Q: The target is hemerythrin from Terasakiella, with this sequence: MIKIEWDDYLATGIDVIDMDHKILLGLINQVFDVGVEKDDAKLTLILESLADYVDEHFKREEILMQICGYKNLEEHKEKHRKITETVQGLFKIYQTNPALVNIDGFQTFLADWLPTHILNEDHGYKDTLLANRDLIEMVKDRI

The starting minibinder is: QLSKKEKLKEAADEFEKRKKDYLAAGGSDELEVSEEEIRYWAKELDLSEDDVRKFAKAQLFILEFYANQ

The predicted pose of the binder on its target:
Amino acid sequence: MIKIEWDDYLATGIDVIDMDHKILLGLINQVFDVGVEKDDAKLTLILESLADYVDEHFKREEILMQICGYKNLEEHKEKHRKITETVQGLFKIYQTNPALVNIDGFQTFLADWLPTHILNEDHGYKDTLLANRDLIEMVKDRI
Amino acid sequence: QLSKKEKLKEAADEFEKRKKDYLAAGGSDELEVSEEEIRYWAKELDLSEDDVRKFAKAQLFILEFYANQ
């Protein structure tokens, strides 16, 4: 397992999205902290929170991409669906058969995956969303 | 005759071994879980076949991510 730190090179420039990414990094780091303590009950709660927040963050991101007219929206949604399916699938097995889930490997994957996704995929929508900042401001409290 | 705990450990060890073999081959080996294997583990672990498919698909996604790094 590895801890990751927020770095400004990850920033998309969209405040609500950058806050979500910081919260996701924090949740991934909490899996590290609780995994070291070997507290299975806390680990279940953190994994549930992570699975729920990933889903909510992607919905927020996809709504913003849609209203701003990002042309690669459907390709980006497909990548979100695959990771959501992975996180939810592993969490479901963890709840009933925790010995099947390599928590160290899963946490390390998320810690590697999230910055990679931000830089390779999320930065692709920066220009489109920033050009529509006024529209994003109008909806930010409703997403 | 294996206990439920020993069956779970055996399943976890098998998945870890497949992961190591796949990465050691540089992602060149075919890494698929057959319907026969899905039925076997669903029975041994008392899980639905659908849940075993989701678990296997998740593990393949993670392995493919690292194979493409």

A: All the structures and binding effects discussed here are computed, and none has been measured.

Q: The first mutant changes the binder's leucine 45 to valine, alanine 58 to proline and tyrosine 66 to arginine. On the target, Leu45 touches Leu100, Ala58 meets Thr86 and Leu90, and Tyr66 lies against Phe109 and hydrogen-bonds to Asp112. What happens?

A: The combination is computed to be strongly unfavorable, and no reliable binding geometry emerges. Proline could disrupt the binder's third helix, but the three effects cannot be separated. The starting sequence remains the working design.

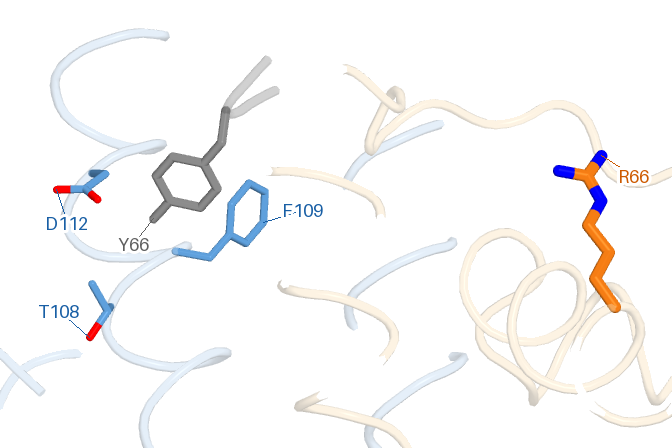
Tyrosine 66 to arginine, overlaid on the earlier pose near target Thr108, Phe109 and Asp112, with the old side chain gray, the new one orange and target residues blue. Dashes in these pictures mark polar contacts in a single prediction; only those that persist from model to model count as bonds in the text.

Q: What about alanine 58 to isoleucine alone, facing the target's Thr86 and Leu90?

A: This is predicted to destabilize the complex, and the binder's placement becomes uncertain. A branched side chain may be too bulky where the helices approach closely.

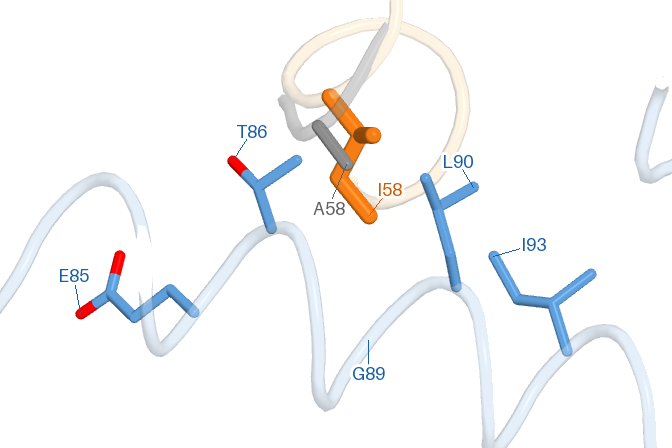
Alanine 58 to isoleucine, with target Thr86, Gly89 and Leu90.

Q: Next come alanine 25 to serine, aspartate 46 to asparagine and lysine 54 to leucine. None of the old residues has a consistent target contact.

A: Together they are computed to be favorable, and all three enter the working design. Ser25 and Asn46 make no lasting contact, while Leu54 covers the target's Gly89. The binder's Asp51 and Lys57 also reach target Ile93 and Glu85, respectively. Leucine plausibly fills the hollow that a glycine leaves, though no replacement can be credited individually.

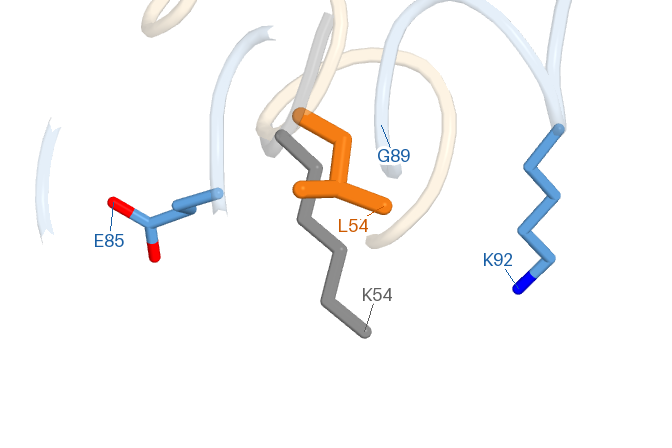
Lysine 54 to leucine, with target Glu85, Gly89 and Lys92.

Q: And serine 28 to aspartate, in a binder loop where serine does not engage the target?

A: Predicted stability is essentially unchanged. Aspartate finds no partner either, so its charge probably matters little here. Ser28 stays.

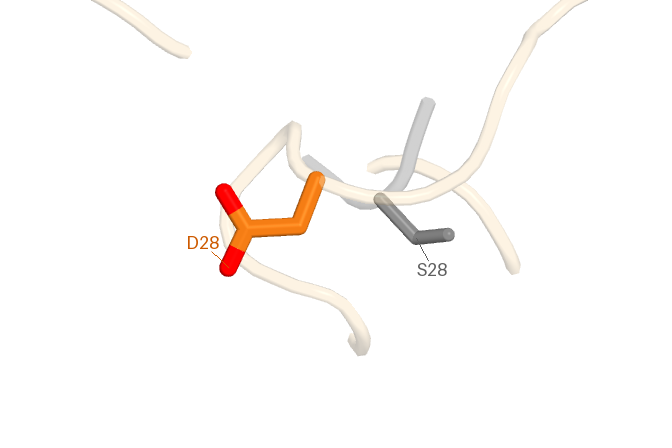
Serine 28 to aspartate, with no target residue close enough to show.

Q: The binder's Ile62 rests on target Thr86 and Phe109. How does isoleucine 62 to tyrosine fare?

A: It is computed to be unfavorable. Tyrosine keeps the target's Phe109 and trades Thr86 for Leu90 and Phe106, while binder Leu45, Phe55 and Lys57 each lose a contact. The large ring may push the binder out of its fit.

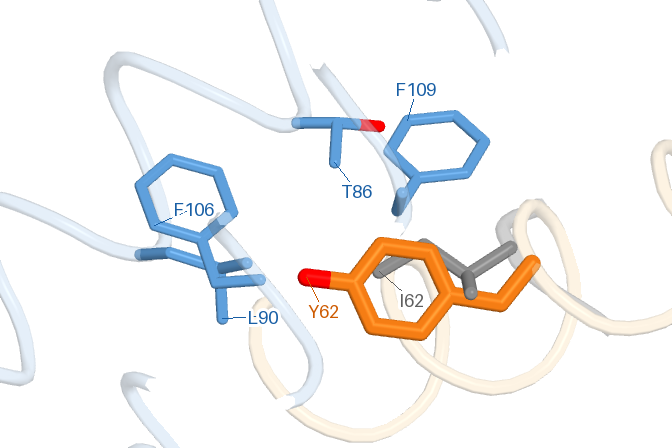
Isoleucine 62 to tyrosine, with target Thr86, Leu90, Phe106 and Phe109.

Q: Another mutant combines leucine 47 to threonine, leucine 54 to valine and phenylalanine 61 to tryptophan. On the target, Leu47 grazes Thr96, Asn97 and Leu100, Leu54 covers Gly89, and Phe61 spans Lys82, Ile83, Thr86 and Phe109.

A: The set is predicted to destabilize the complex. Thr47 only brushes the target's Asn97, Val54 touches Gly89 and Ile93, and Trp61 retains just Lys82. Tryptophan may be too wide for this site, although the other replacements could contribute.

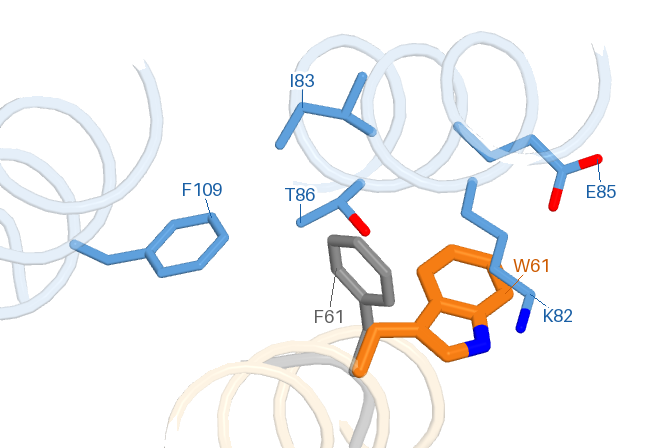
Phenylalanine 61 to tryptophan, with target Lys82, Ile83, Thr86 and Phe109.

Q: What does phenylalanine 65 to isoleucine do? That ring sits against the target's Phe109, Asp112, Trp113 and Thr116.

A: The computed effect is strongly unfavorable, with no dependable bound arrangement. The aromatic patch probably needs a flat ring, which hydrophobicity alone cannot replace.

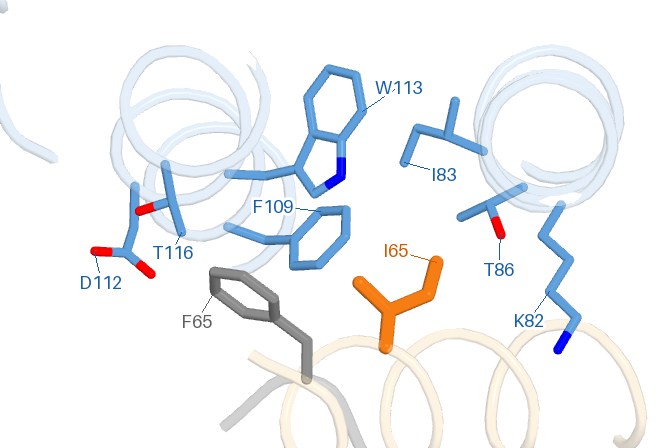
Phenylalanine 65 to isoleucine, with target Phe109, Asp112, Trp113 and Thr116.

Q: Take phenylalanine 61 to tyrosine, amid the target's Lys82, Ile83, Thr86 and Phe109.

A: This is computed to be about neutral. Tyrosine keeps all those neighbors, suggesting room for a hydroxyl. Elsewhere, binder Lys4 gains a hydrogen bond to target Asn97, while binder Leu45 and Lys57 lose contacts. The working design keeps Phe61.

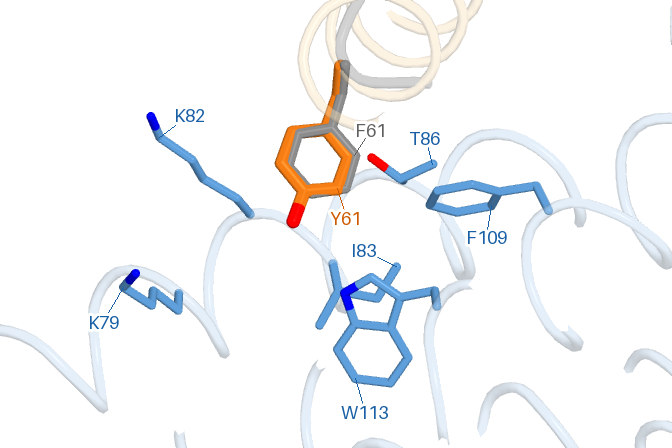
Phenylalanine 61 to tyrosine, with target Lys82, Ile83, Thr86 and Phe109.

Q: How about leucine 45 to lysine, where the binder's second helix meets target Leu100?

A: The prediction is a destabilized complex. Lysine still reaches the target's Leu100, but the binder's Leu8 no longer does. A charge likely disturbs this small hydrophobic cluster.

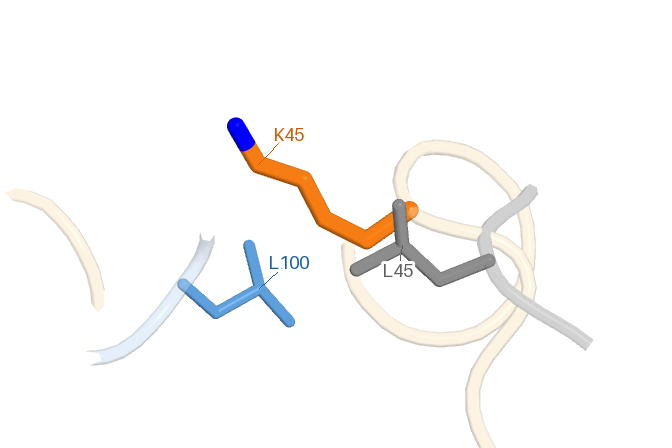
Leucine 45 to lysine, with target Leu100.

Q: Now consider isoleucine 38 to valine, leucine 47 to methionine and phenylalanine 65 to isoleucine. Ile38 has no regular target contact, Leu47 skims target Thr96, Asn97 and Leu100, and Phe65 occupies the patch around target Trp113.

A: This mutant is computed to be highly unfavorable and cannot be placed reliably. Ile65 has that effect by itself, so little can be learned about the other two replacements.

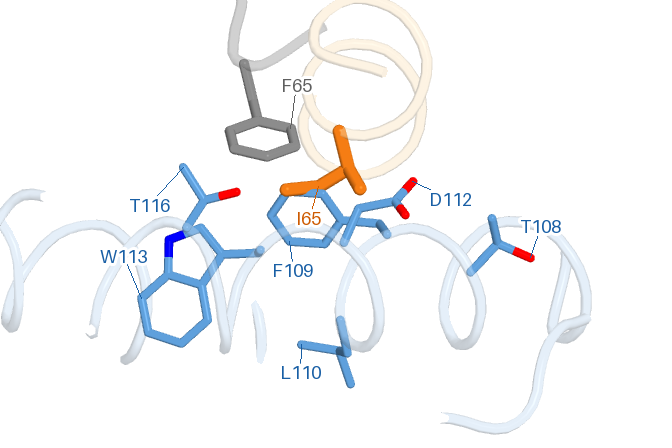
Phenylalanine 65 to isoleucine, overlaid on the earlier pose beside target Phe109, Asp112, Trp113 and Thr116.

Q: What follows from alanine 58 to leucine, opposite the target's Thr86 and Leu90?

A: It is predicted to destabilize the complex. Leucine keeps both neighbors and adds target Gly89, and binder Leu54 reaches target Ile93. However, binder Leu45, Asp51 and Ile62 each lose a contact. As with isoleucine, extra bulk seems to cost the surrounding fit.

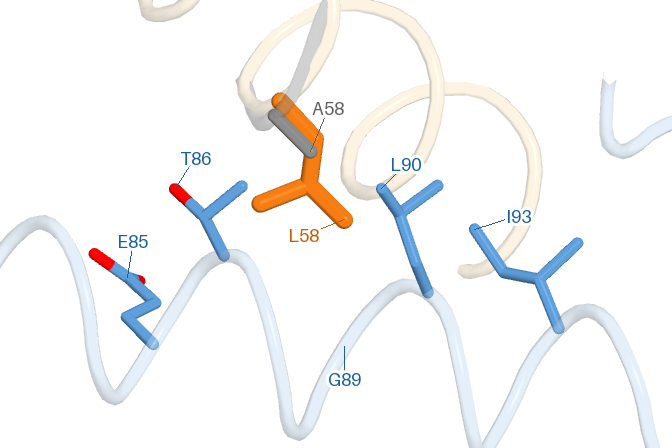
Alanine 58 to leucine, with target Thr86, Gly89 and Leu90.

Q: Lys19, in the binder's first helix, has no persistent target contact. What about lysine 19 to valine?

A: That is predicted to stabilize the complex, and Val19 joins the working design. Valine makes no lasting contact either. Binder Lys5 gains target Ala99, while binder Asp51, Phe55 and Lys57 each give up a contact. These shifts do not explain the gain.

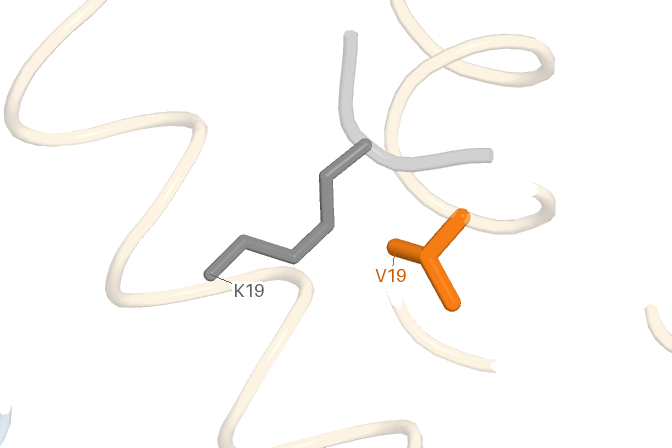
Lysine 19 to valine, with the old binder overlaid on the new pose and no target residue near enough to show.

Q: Suppose the replacement is phenylalanine 65 to serine, at the target's Phe109, Asp112, Trp113 and Thr116.

A: It is computed to be very unfavorable, leaving the binder's position unresolved. Small, polar serine presumably cannot cover the aromatic surface.

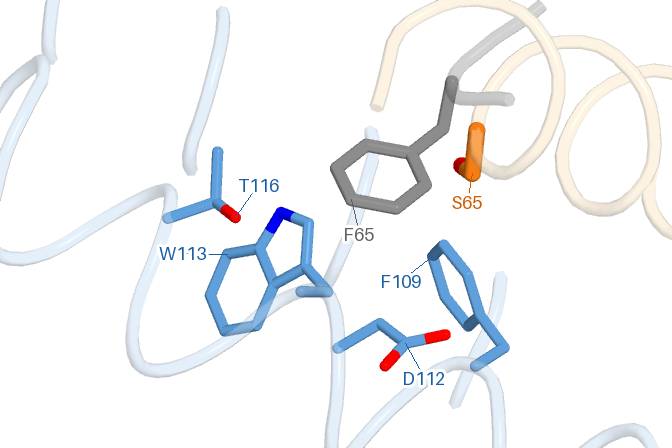
Phenylalanine 65 to serine, overlaid on the earlier pose beside target Phe109, Asp112, Trp113 and Thr116.

Q: And phenylalanine 65 to isoleucine, facing those same residues, now that Val19 is present?

A: Severe destabilization is again predicted, without a trustworthy pose. The distant valine apparently cannot compensate for the missing ring.

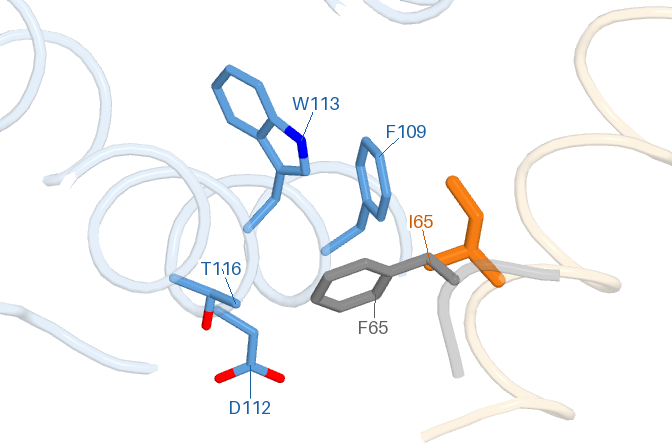
Phenylalanine 65 to isoleucine in the Val19 background, with target Phe109, Asp112, Trp113 and Thr116.

Q: The binder's loop residue Leu47 currently leans on target Asn97 and Leu100. What does leucine 47 to arginine give?

A: The result is computed to be unfavorable. Arginine lies along the target's Lys92, Ile93 and Thr96 instead. Leaving Leu100 and bringing a positive charge near Lys92 may both be costly.

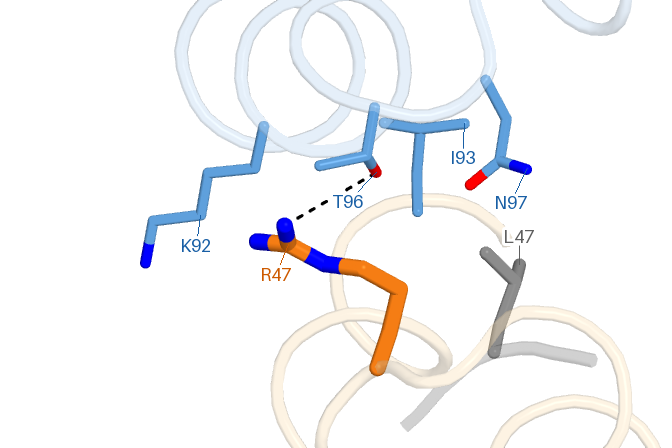
Leucine 47 to arginine, with the old binder overlaid on the new pose near target Lys92, Ile93, Thr96 and Asn97.

Q: What of isoleucine 62 to glycine, over the target's Thr86 and Phe109?

A: This is predicted to destabilize the complex greatly, and no clear binding mode remains. Glycine removes the hydrophobic side chain and may loosen the helix. Taken with tyrosine, it suggests a site suited to an intermediate size.

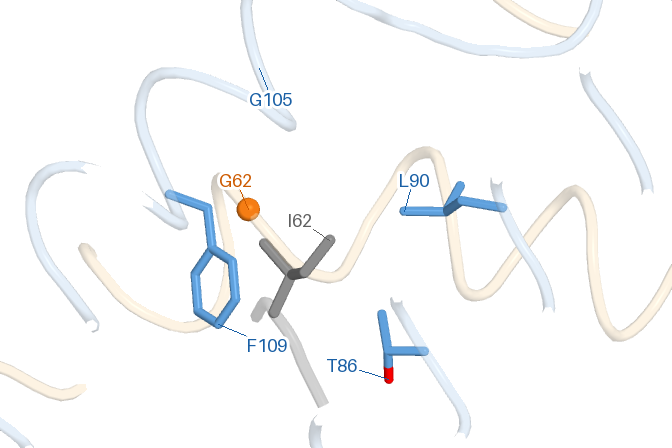
Isoleucine 62 to glycine, with target Thr86, Leu90 and Phe109.

Q: Ala12, in the binder's first helix, now makes only glancing contact with target Leu100. How does alanine 12 to isoleucine turn out?

A: It is computed to be strongly favorable, and the working design takes Ile12. Isoleucine settles against the target's Leu100, and binder Leu47 gains target Thr96, though binder Lys5 leaves target Ala99. The larger side chain probably fills a gap in the hydrophobic cluster.

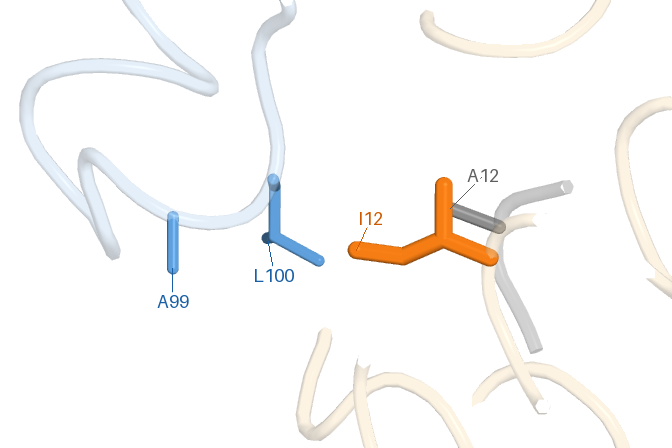
Alanine 12 to isoleucine, with target Ala99 and Leu100.

Q: Consider phenylalanine 65 to tyrosine, against the target's Phe109, Asp112, Trp113 and Thr116.

A: A large destabilization is predicted. Tyrosine still meets the target's Phe109, Asp112 and Trp113, and hydrogen-bonds to Asp112 and Thr116. But binder Tyr66 loses its contact and hydrogen bond with Asp112, and binder Leu47 loses target Thr96. The hydroxyl seems to compete with Tyr66, so the new bonds may come at the expense of the existing fit.

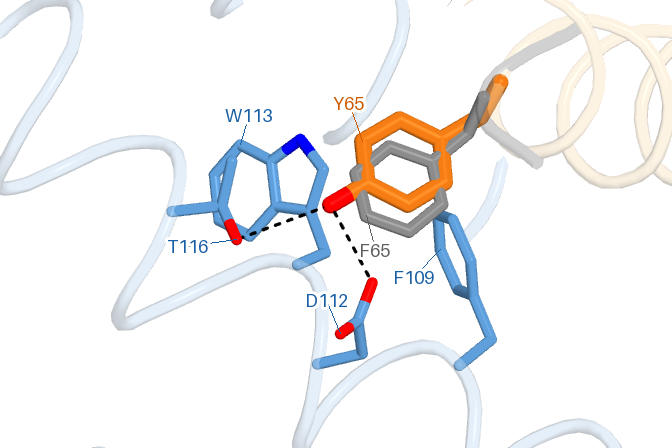
Phenylalanine 65 to tyrosine, with target Phe109, Asp112, Trp113 and Thr116.

Q: And leucine 47 to glutamine, with the leucine now nestled against target Ile93, Thr96 and Leu100?

A: That is computed to be strongly unfavorable. Glutamine keeps the target's Ile93 and hydrogen-bonds to Thr96, but leaves Leu100. Binder Leu54 gains target Glu85, while salt bridges from binder Asp29 to target Lys82 and binder Lys57 to target Glu85 disappear. As with arginine, a polar side chain appears to be a poor substitute beside Leu100.

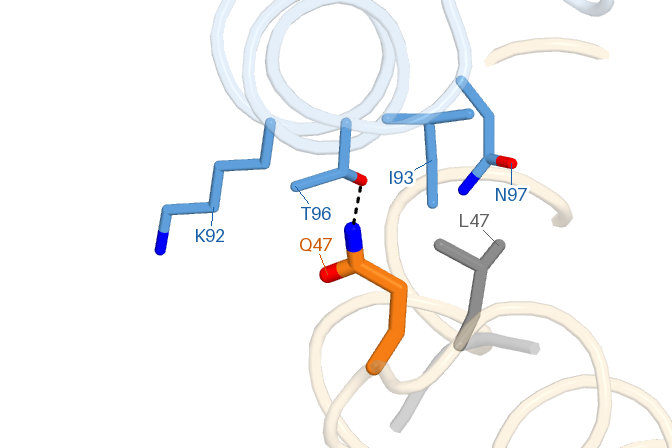
Leucine 47 to glutamine, with the old binder overlaid on the new pose near target Lys92, Ile93, Thr96 and Asn97.

Q: Which design comes out best overall?

A: The one carrying Ile12, Val19, Ser25, Asn46 and Leu54. It is computed to be far more favorable than the start, with a confidently modelled interface. Its sequence is: QLSKKEKLKEAIDEFEKRVKDYLASGGSDELEVSEEEIRYWAKELNLSEDDVRLFAKAQLFILEFYANQ

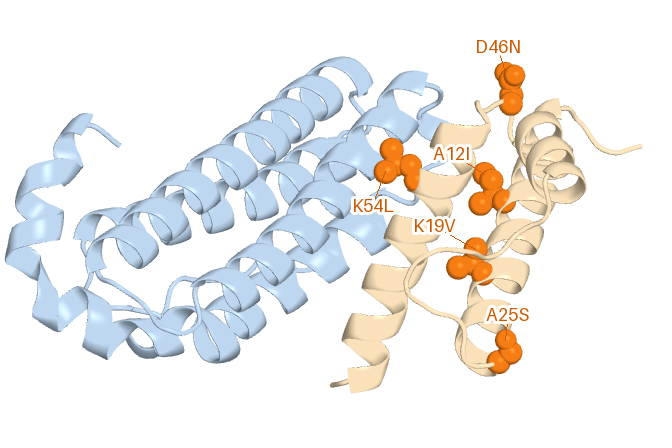
The whole final complex, with the target pale blue, the binder pale orange and side chains that differ from the start as orange spheres.

Q: What does this target want from a binder?

A: The predictions favor a largely hydrophobic face, sized to each site. The binder's third helix carries much of it. Position 65 needs phenylalanine against the target's Phe109 and Trp113, with binder Tyr66 beside it hydrogen-bonding to target Asp112. Position 61 accepts phenylalanine or tyrosine, 62 suits isoleucine, and 58 does best as small alanine. Binder Phe55 lies against target Leu90 and Ile93, and Leu54 covers target Gly89, though its benefit is seen only in combination.

Around the target's Leu100, the predictions favor an aliphatic cluster of binder Leu8, Ile12, Leu45 and Leu47. Binder Asp29, Asp51 and Lys57 add modelled salt bridges to target Lys82, Lys92 and Glu85, respectively, though none is tested directly.

The predictions weigh against charged or polar residues in that cluster, added bulk at 58, a large ring or glycine at 62, and isoleucine, serine or even tyrosine at 65.